Q: A histidine opening the HExxH motif typical of metallopeptidases lies in this binding site. What are the proteins?

A: The target is an ImmA/IrrE family metallo-endopeptidase from Bacillota, possibly one domain of it, and the binder is a 79-residue, three-helix minibinder. All structures and binding changes here are computer predictions, with no laboratory measurement behind them.

Q: Here is the target: MKFTVNNLEWTMAFTDADKAFLNENGNTILGLTEYVNQTISIRKGMTKELTRSTVIHELCHCFLFSFGFCAESYDEEAVCNLFGSHADAILDLTDKFMKERGE

And the starting binder: MPSLDELIAAYRAATSPAKKAMLAARILLFIIPLFAKLERDNGGEPPIGWDSSPERRKRFAAVARRRIEFYKKNPDASQ

Folding the sequences together gives this model.
Amino acid sequence: MKFTVNNLEWTMAFTDADKAFLNENGNTILGLTEYVNQTISIRKGMTKELTRSTVIHELCHCFLFSFGFCAESYDEEAVCNLFGSHADAILDLTDKFMKERGE
Amino acid sequence: MPSLDELIAAYRAATSPAKKAMLAARILLFIIPLFAKLERDNGGEPPIGWDSSPERRKRFAAVARRRIEFYKKNPDASQ
Repeated sequence: MKFTVNNLEWTMAFTDADKAFLNENGNTILGLTEYVNQTISIRKGMTKELTRSTVIHELCHCFLFSFGFCAESYDEEAVCNLFGSHADAILDLTDKFMKERGE
Repeated sequence: MPSLDELIAAYRAATSPAKKAMLAARILLFIIPLFAKLERDNGGEPPIGWDSSPERRKRFAAVARRRIEFYKKNPDASQ
């Protein structure tokens, strides 16, 4: 799925590569937002609710980056403000992604 | 306790800005525990404040709960 946030183009897709979802310690991660490539990867084989939760989470990273936030410049209030201001867009993108993948 | 799907459906059905803001905060409050174990090293990116530690996640949940209570008490608020 391709989409735009604050004039930045993003691609979100399920990935087949389970190995790409291990961190340095071998622990499994379920989603990955890559800022350099502006891509979001979601692990296959999760429940519908866990998939939806993971997509919403990664889109929060995507929107934070796209509106110019770095980790040093925001706190818990800023994350809540961002989601509250963009919830319609985030949830619409989540719904579209879930439907296009048969969810 | 409502499921994530029920919270999202309620958010979309809501027409007032205050109710939408309250439900958005409830959605965030729902997803915080699911990500506590799942987002440790985001490809070398610095941690985002809300998922960097148990203490940060607890503070994030507290902010979300405070916003829920605020919009329950202020149904005409626009933020």

That histidine is the target's H57. Each step swaps binder residues in the incumbent, the best design so far. What does L4K/L28M/F30K do?

A: It is predicted to impair binding. Binder L4 originally rests against target E49, R52 and S53, and L28 against C80 and F83, while F30 grazes E49 and S53. The variant has no reliable placement, so its contacts cannot explain the result. The start remains the incumbent.

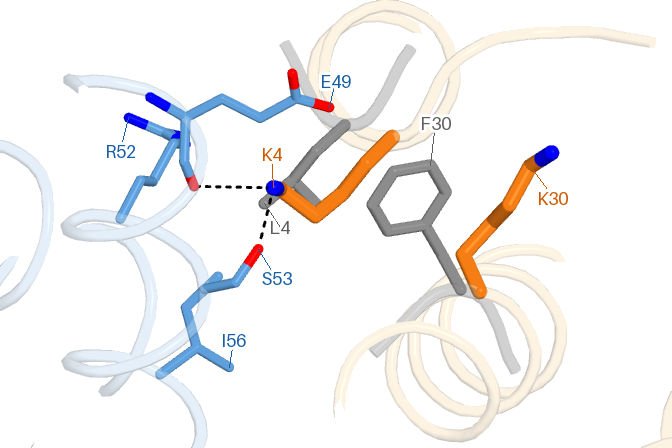
L4K and F30K near target E49, R52 and S53, with old side chains gray, new ones orange and target residues blue. These views use one predicted model apiece and draw its polar contacts as dashes; the text counts only contacts that most of the models share.

Q: How does G44M/E45V/F60M fare?

A: It ranks higher and becomes the incumbent. In the binder's loop, M44 reaches target I29 and V45 brushes N23 and I29, where neither predecessor had a lasting contact. In helix 3, M60 keeps the phenylalanine's contacts with target E76 and V79 but leaves C80. Added nonpolar contact from the loop may explain the gain.

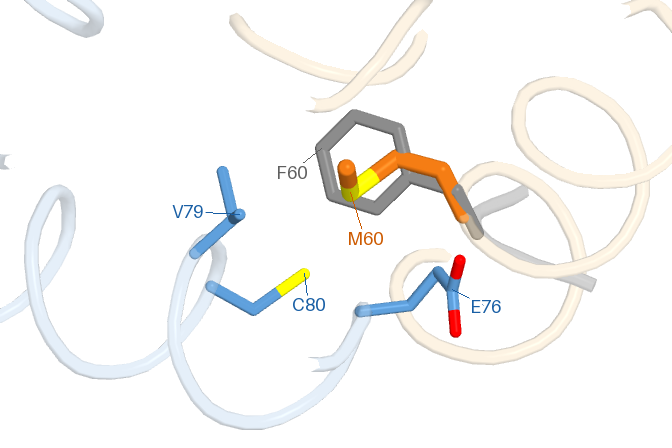
F60M with target E76, V79 and C80.

Q: And A24E/F30Y/G43P?

A: The set is predicted to be deleterious and is dropped. Binder E24 extends from target F83 to G84 and A87, putting a charge on a nonpolar patch. Y30 adds a hydrogen bond to target E49, but P43 loses the glycine's backbone hydrogen bond to N27. The charge or the proline could be responsible.

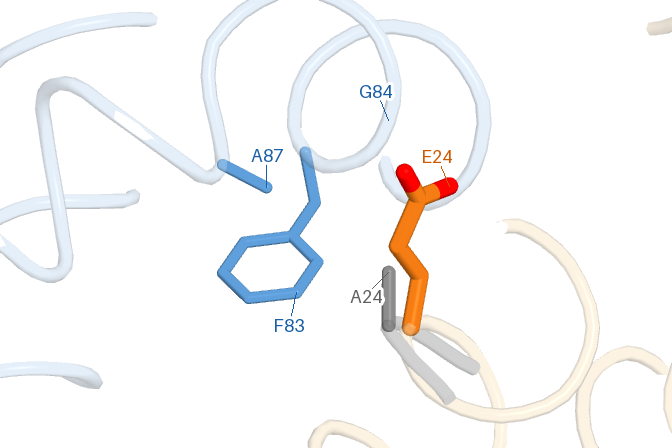
A24E with target F83, G84 and A87.

Q: What about I48S/A64L?

A: This pair is predicted to improve binding and is kept. In helix 3, L64 settles against target C80, which alanine only skimmed, although binder L28 loses that cysteine. Loop residue I48 hardly met target Y35, H61 and A71, so serine sacrifices little and probably suits a loosely packed spot.

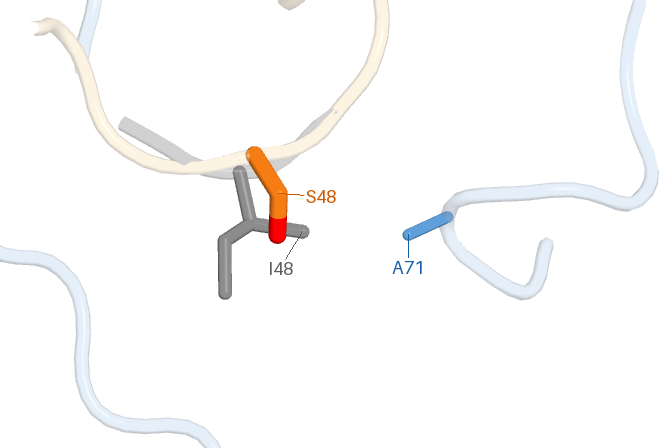
I48S with target A71.

Q: What follows from L4V/D5E/F35I?

A: It ranks lower, so the incumbent stays. In helix 1, V4 retains a backbone hydrogen bond to target E49 but loses the leucine's packing. E5 preserves the salt bridge to R52 while approaching the like-charged E49. In helix 2, F35 covers target L30, S53, T54 and H57, whereas isoleucine reaches only H57. Lost packing and repulsion plausibly both count.

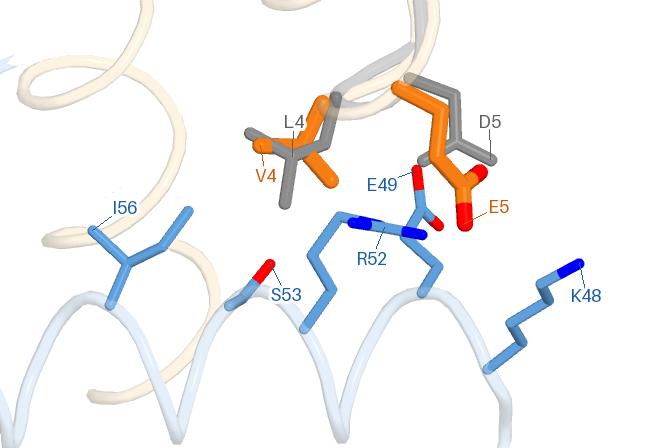
L4V and D5E with target E49, R52 and S53.

Q: How about L4M/I27T/F30Y?

A: These swaps are predicted to be damaging and are discarded. Binder M4 shifts from target E49 toward I56, still touching R52 and S53. The smaller, polar T27 loses isoleucine's hold on F83, a likely cost. Y30 again hydrogen-bonds to target E49, without rescuing the set.

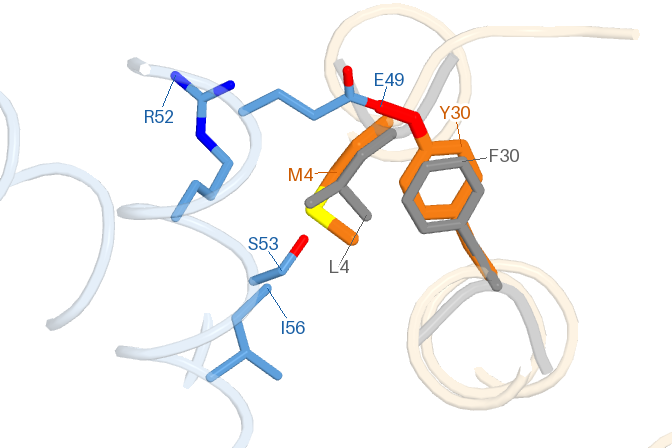
L4M and F30Y with target E49, R52, S53 and I56.

Q: What does Y11R/A25D bring?

A: It is predicted to be beneficial, giving a new incumbent. In helix 1, Y11 lies on target A87, D88 and L91 and hydrogen-bonds to D88. Arginine trades that for a salt bridge to D88, which may suit this acidic stretch. D25 only grazes target C80, and binder L4 and I8 lose contact with E49 and R52, respectively.

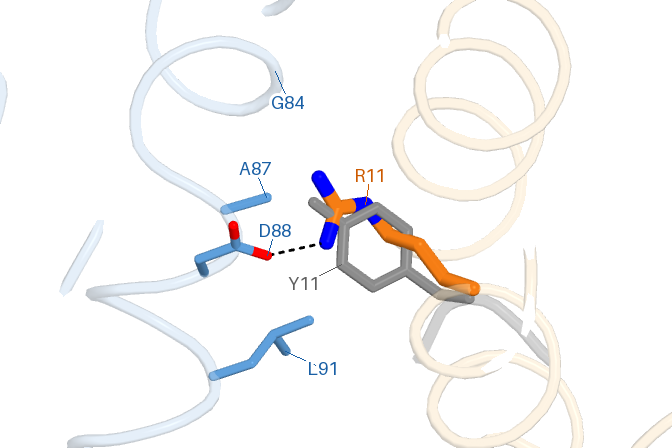
Y11R with target A87, D88 and L91.

Q: And L4Y/W50S?

A: It ranks far lower and is set aside. The large ring of binder W50 spans target H57, C60, H61, Y74 and V79, and serine holds none of them. Y4 exchanges S53 for I56 while staying on R52. Losing the tryptophan is the likelier cause, though the swaps come together.

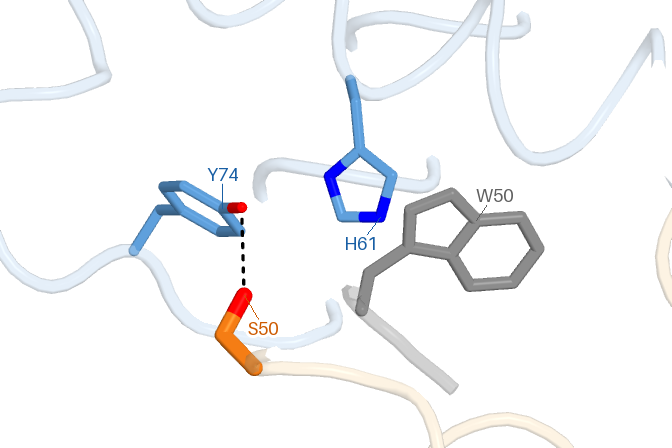
W50S with target H61 and Y74, the old binder laid onto the new pose.

Q: Where does A24G/I27E/R66L land?

A: Far below the incumbent, which stands. Beforehand, binder A24 and I27 touch target F83, and R66 pairs with E77. The variant's position is too uncertain to read, but it removes nonpolar cover from F83 and a charge partner from E77, and glycine may loosen helix 2.

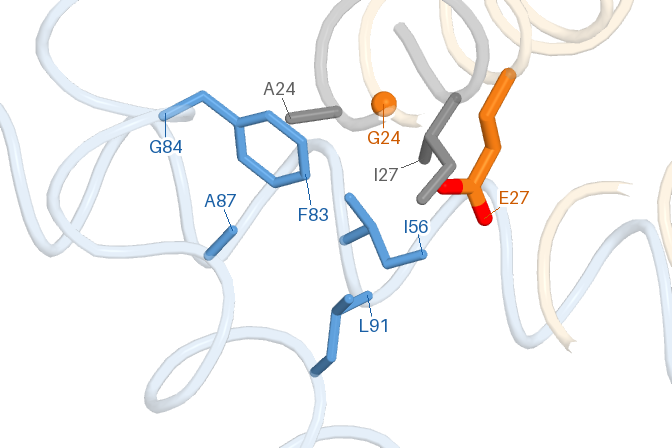
I27E and A24G near target F83, G84 and A87, with the variant laid onto the earlier design's pose.

Q: What happens with A24F/L34R?

A: It is predicted to be neutral and is not adopted. Binder F24 reaches beyond target F83 to A87, I90 and L91, while R34 gives up the leucine's contact with L50. Elsewhere, binder L4 and I8 regain contacts, but I27 leaves F83 and R12 loses its bonds to L91 and D92. Gains and losses may cancel.

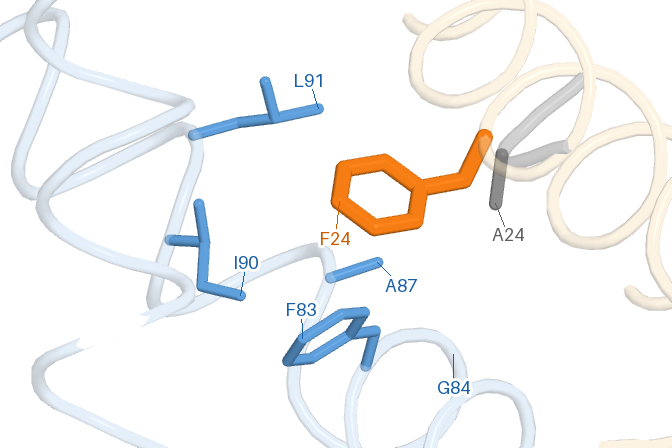
A24F with target F83, A87, I90 and L91.

Q: And A24M/L34N/R67F?

A: This is predicted to impair binding severely and is rejected. In the incumbent, binder A24 meets target F83 and L34 meets L50, while R67 forms a salt bridge with E77, lies on C80 and hydrogen-bonds to N81. Phenylalanine cannot supply those polar bonds, but with no dependable model of the complex, the cause stays open.

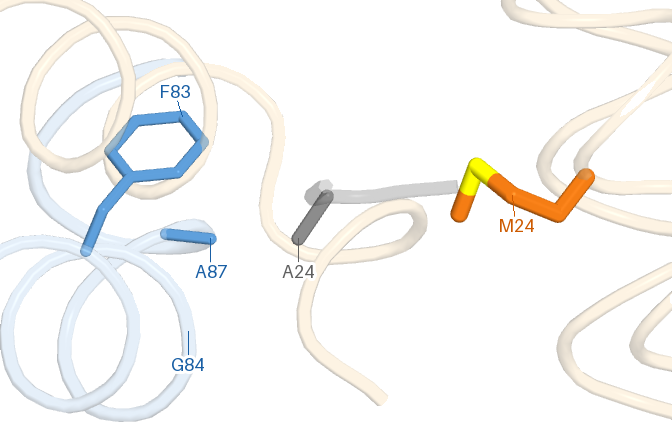
A24M near target F83, G84 and A87, with the variant laid onto the earlier design's pose.

Q: What is the result of L38V/P47D/A61E?

A: It is predicted to be advantageous and carries forward. Loop residue P47 simply leans on target H57. Aspartate instead touches L32 and hydrogen-bonds to H61 and the T33 backbone, which perhaps outweighs the nearby negative E58. Binder V45 also pairs backbones with target L30. V38 adds L30 to its L50 contact, and position 61 stays off the interface.

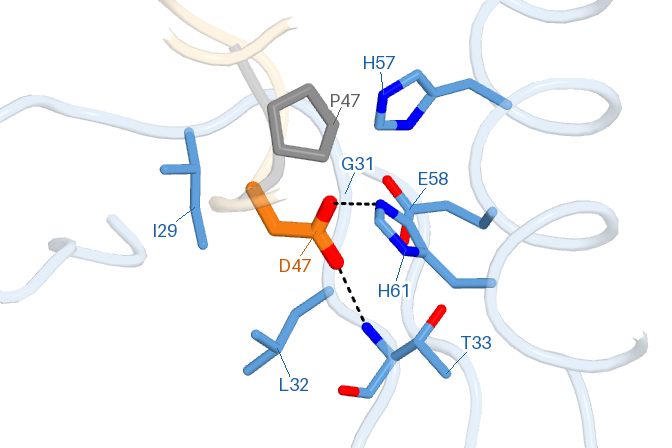
P47D with target L32, T33, H57, E58 and H61.

Q: How does E39A/R56E do?

A: It ranks lower and is not retained. In helix 3, R56 forms a salt bridge with target E76 and hydrogen-bonds to the Y74 backbone, and glutamate does neither. Position 39 has no stable contact either way. The binder's loop also loosens, with V45, P46 and D47 losing contacts to target L30, H57 and L32, respectively.

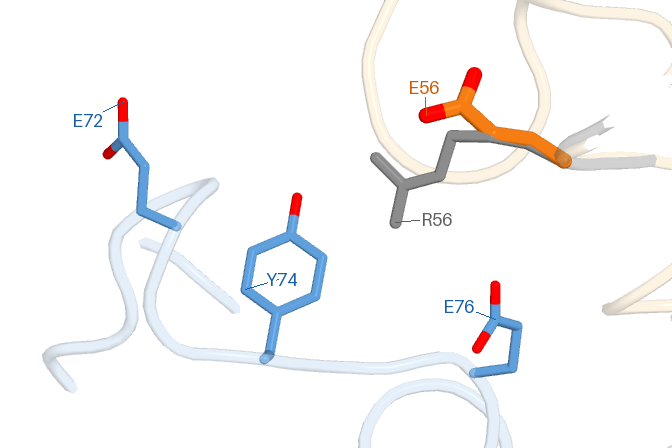
R56E with target E72, Y74 and E76.

Q: And M22L/R56E?

A: This pair is predicted to improve binding and takes over as incumbent. E56 again forfeits the arginine's bonds, so they appear dispensable, and R56E alone cannot account for both outcomes. Neither residue at position 22 engages the target. Elsewhere, binder L28 regains C80, L34 reaches E49 and the D47 backbone hydrogen-bonds to H57. The benefit may be indirect, as the swapped residues' contacts do not explain it.

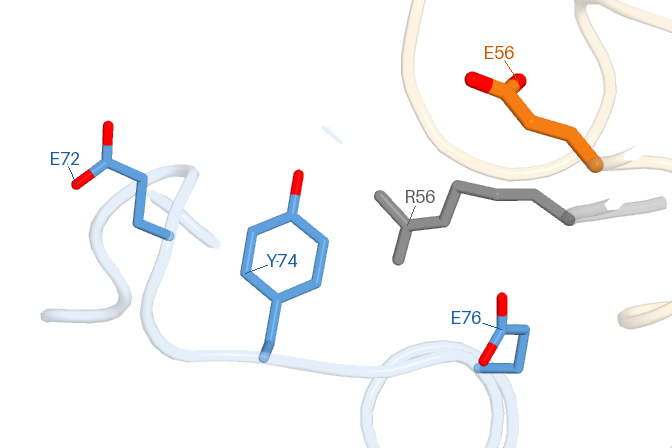
R56E beside target E72, Y74 and E76.

Q: What about R11Y/D25A/M44G?

A: These returns to starting residues are predicted to be strongly deleterious and are dropped. Y11 replaces the salt bridge to target D88 with a hydrogen bond, and A25 no longer brushes C80. Binder M44 by now nestles against target T28, L30 and R43, whereas glycine only skims T28. This supports the earlier swaps as a group.

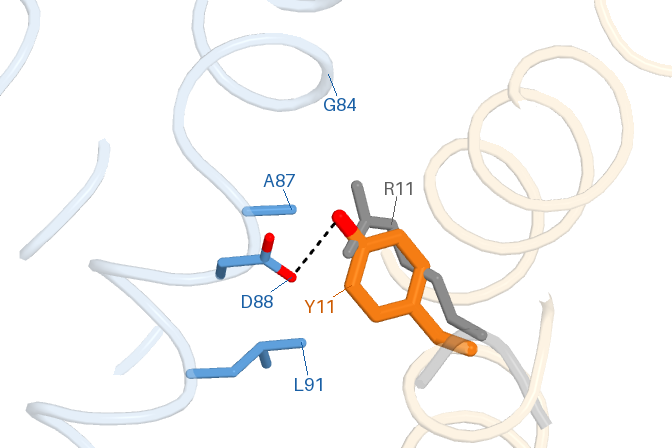
R11Y with target A87, D88 and L91.

Q: How does D47Y/R67L compare?

A: It ranks much lower, leaving the incumbent in place. Binder D47 hydrogen-bonds to target T33, H57 and H61, where a bulky tyrosine may not fit. Leucine cannot reproduce the bonds from R67 to target E77 and N81. Both explanations are tentative, since the variant finds no trustworthy pose.

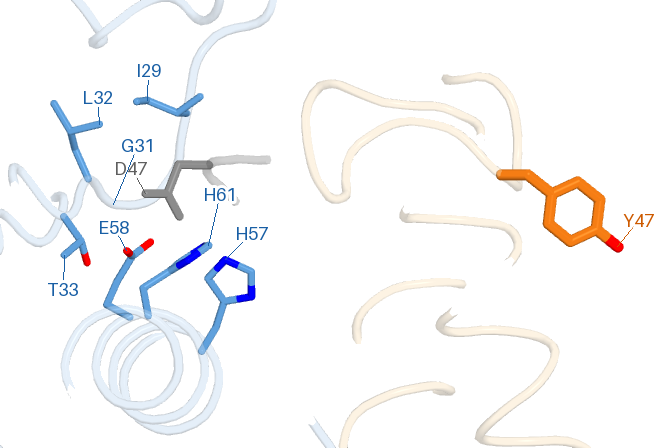
D47Y near target T33, H57 and H61, with the variant laid onto the earlier design's pose.

Q: And L28V/F30S?

A: It is predicted to be tolerated, ranking about level, and the incumbent is kept. In helix 2, V28 holds target F83 but loses C80, and S30 gives up the ring's contact with E49. Those lost contacts seem secondary.

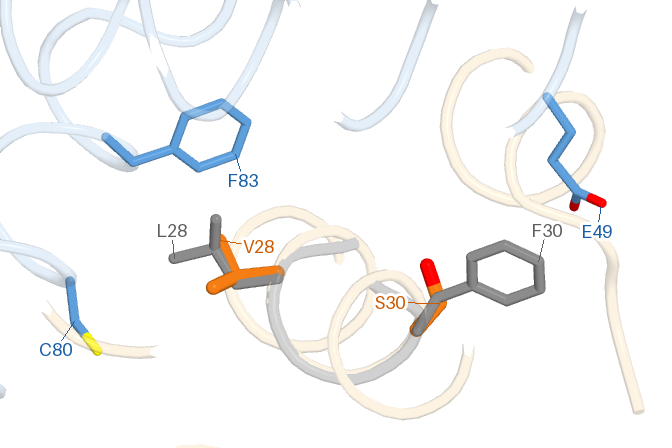
L28V and F30S with target E49, C80 and F83.

Q: Which design is best overall?

A: The one combining G44M/E45V/F60M, I48S/A64L, Y11R/A25D, L38V/P47D/A61E and M22L/R56E. It ranks far above the start, with a confidently predicted interface.

Its sequence is: MPSLDELIAARRAATSPAKKALLADRILLFIIPLFAKVERDNGMVPDSGWDSSPEERKRMEAVLRRRIEFYKKNPDASQ

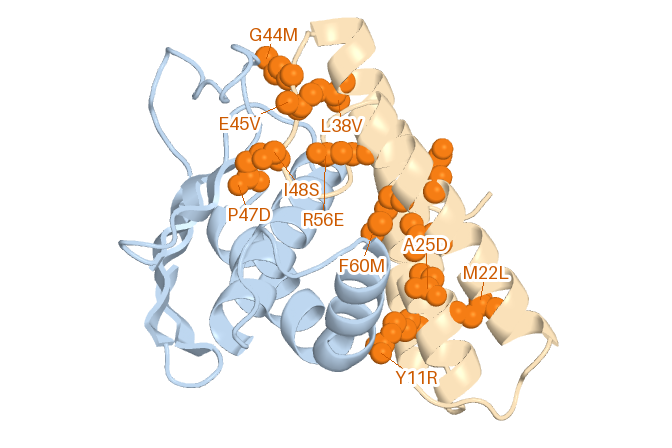
The final complex, with the target pale blue, the binder pale orange and side chains that differ from the start as orange spheres.

Q: What does this target want from a binder?

A: The predictions favor a loop fitted around target H57 and H61, with a large aromatic at binder position 50 and a small hydrogen-bonding residue such as D47. Beside them, M44 supplies packing and V45 backbone pairing at target T28 and L30. Nonpolar side chains suit the neighboring surfaces: binder I27 and L28 on F83, M60 and L64 on C80, and F35 and V38 on L30 and L50.

Around that core, the predictions favor complementary charges: binder R11 and R12 facing target D88, D92 and D95, R59 facing E76, R66 and R67 facing E77, and D5 facing R52.

Because the swaps come in groups, the cautions are inferences. The predictions disfavor sets that shrink W50 or F35, enlarge D47, replace L4, put polar or charged residues against target F83, or remove the arginines facing target E77.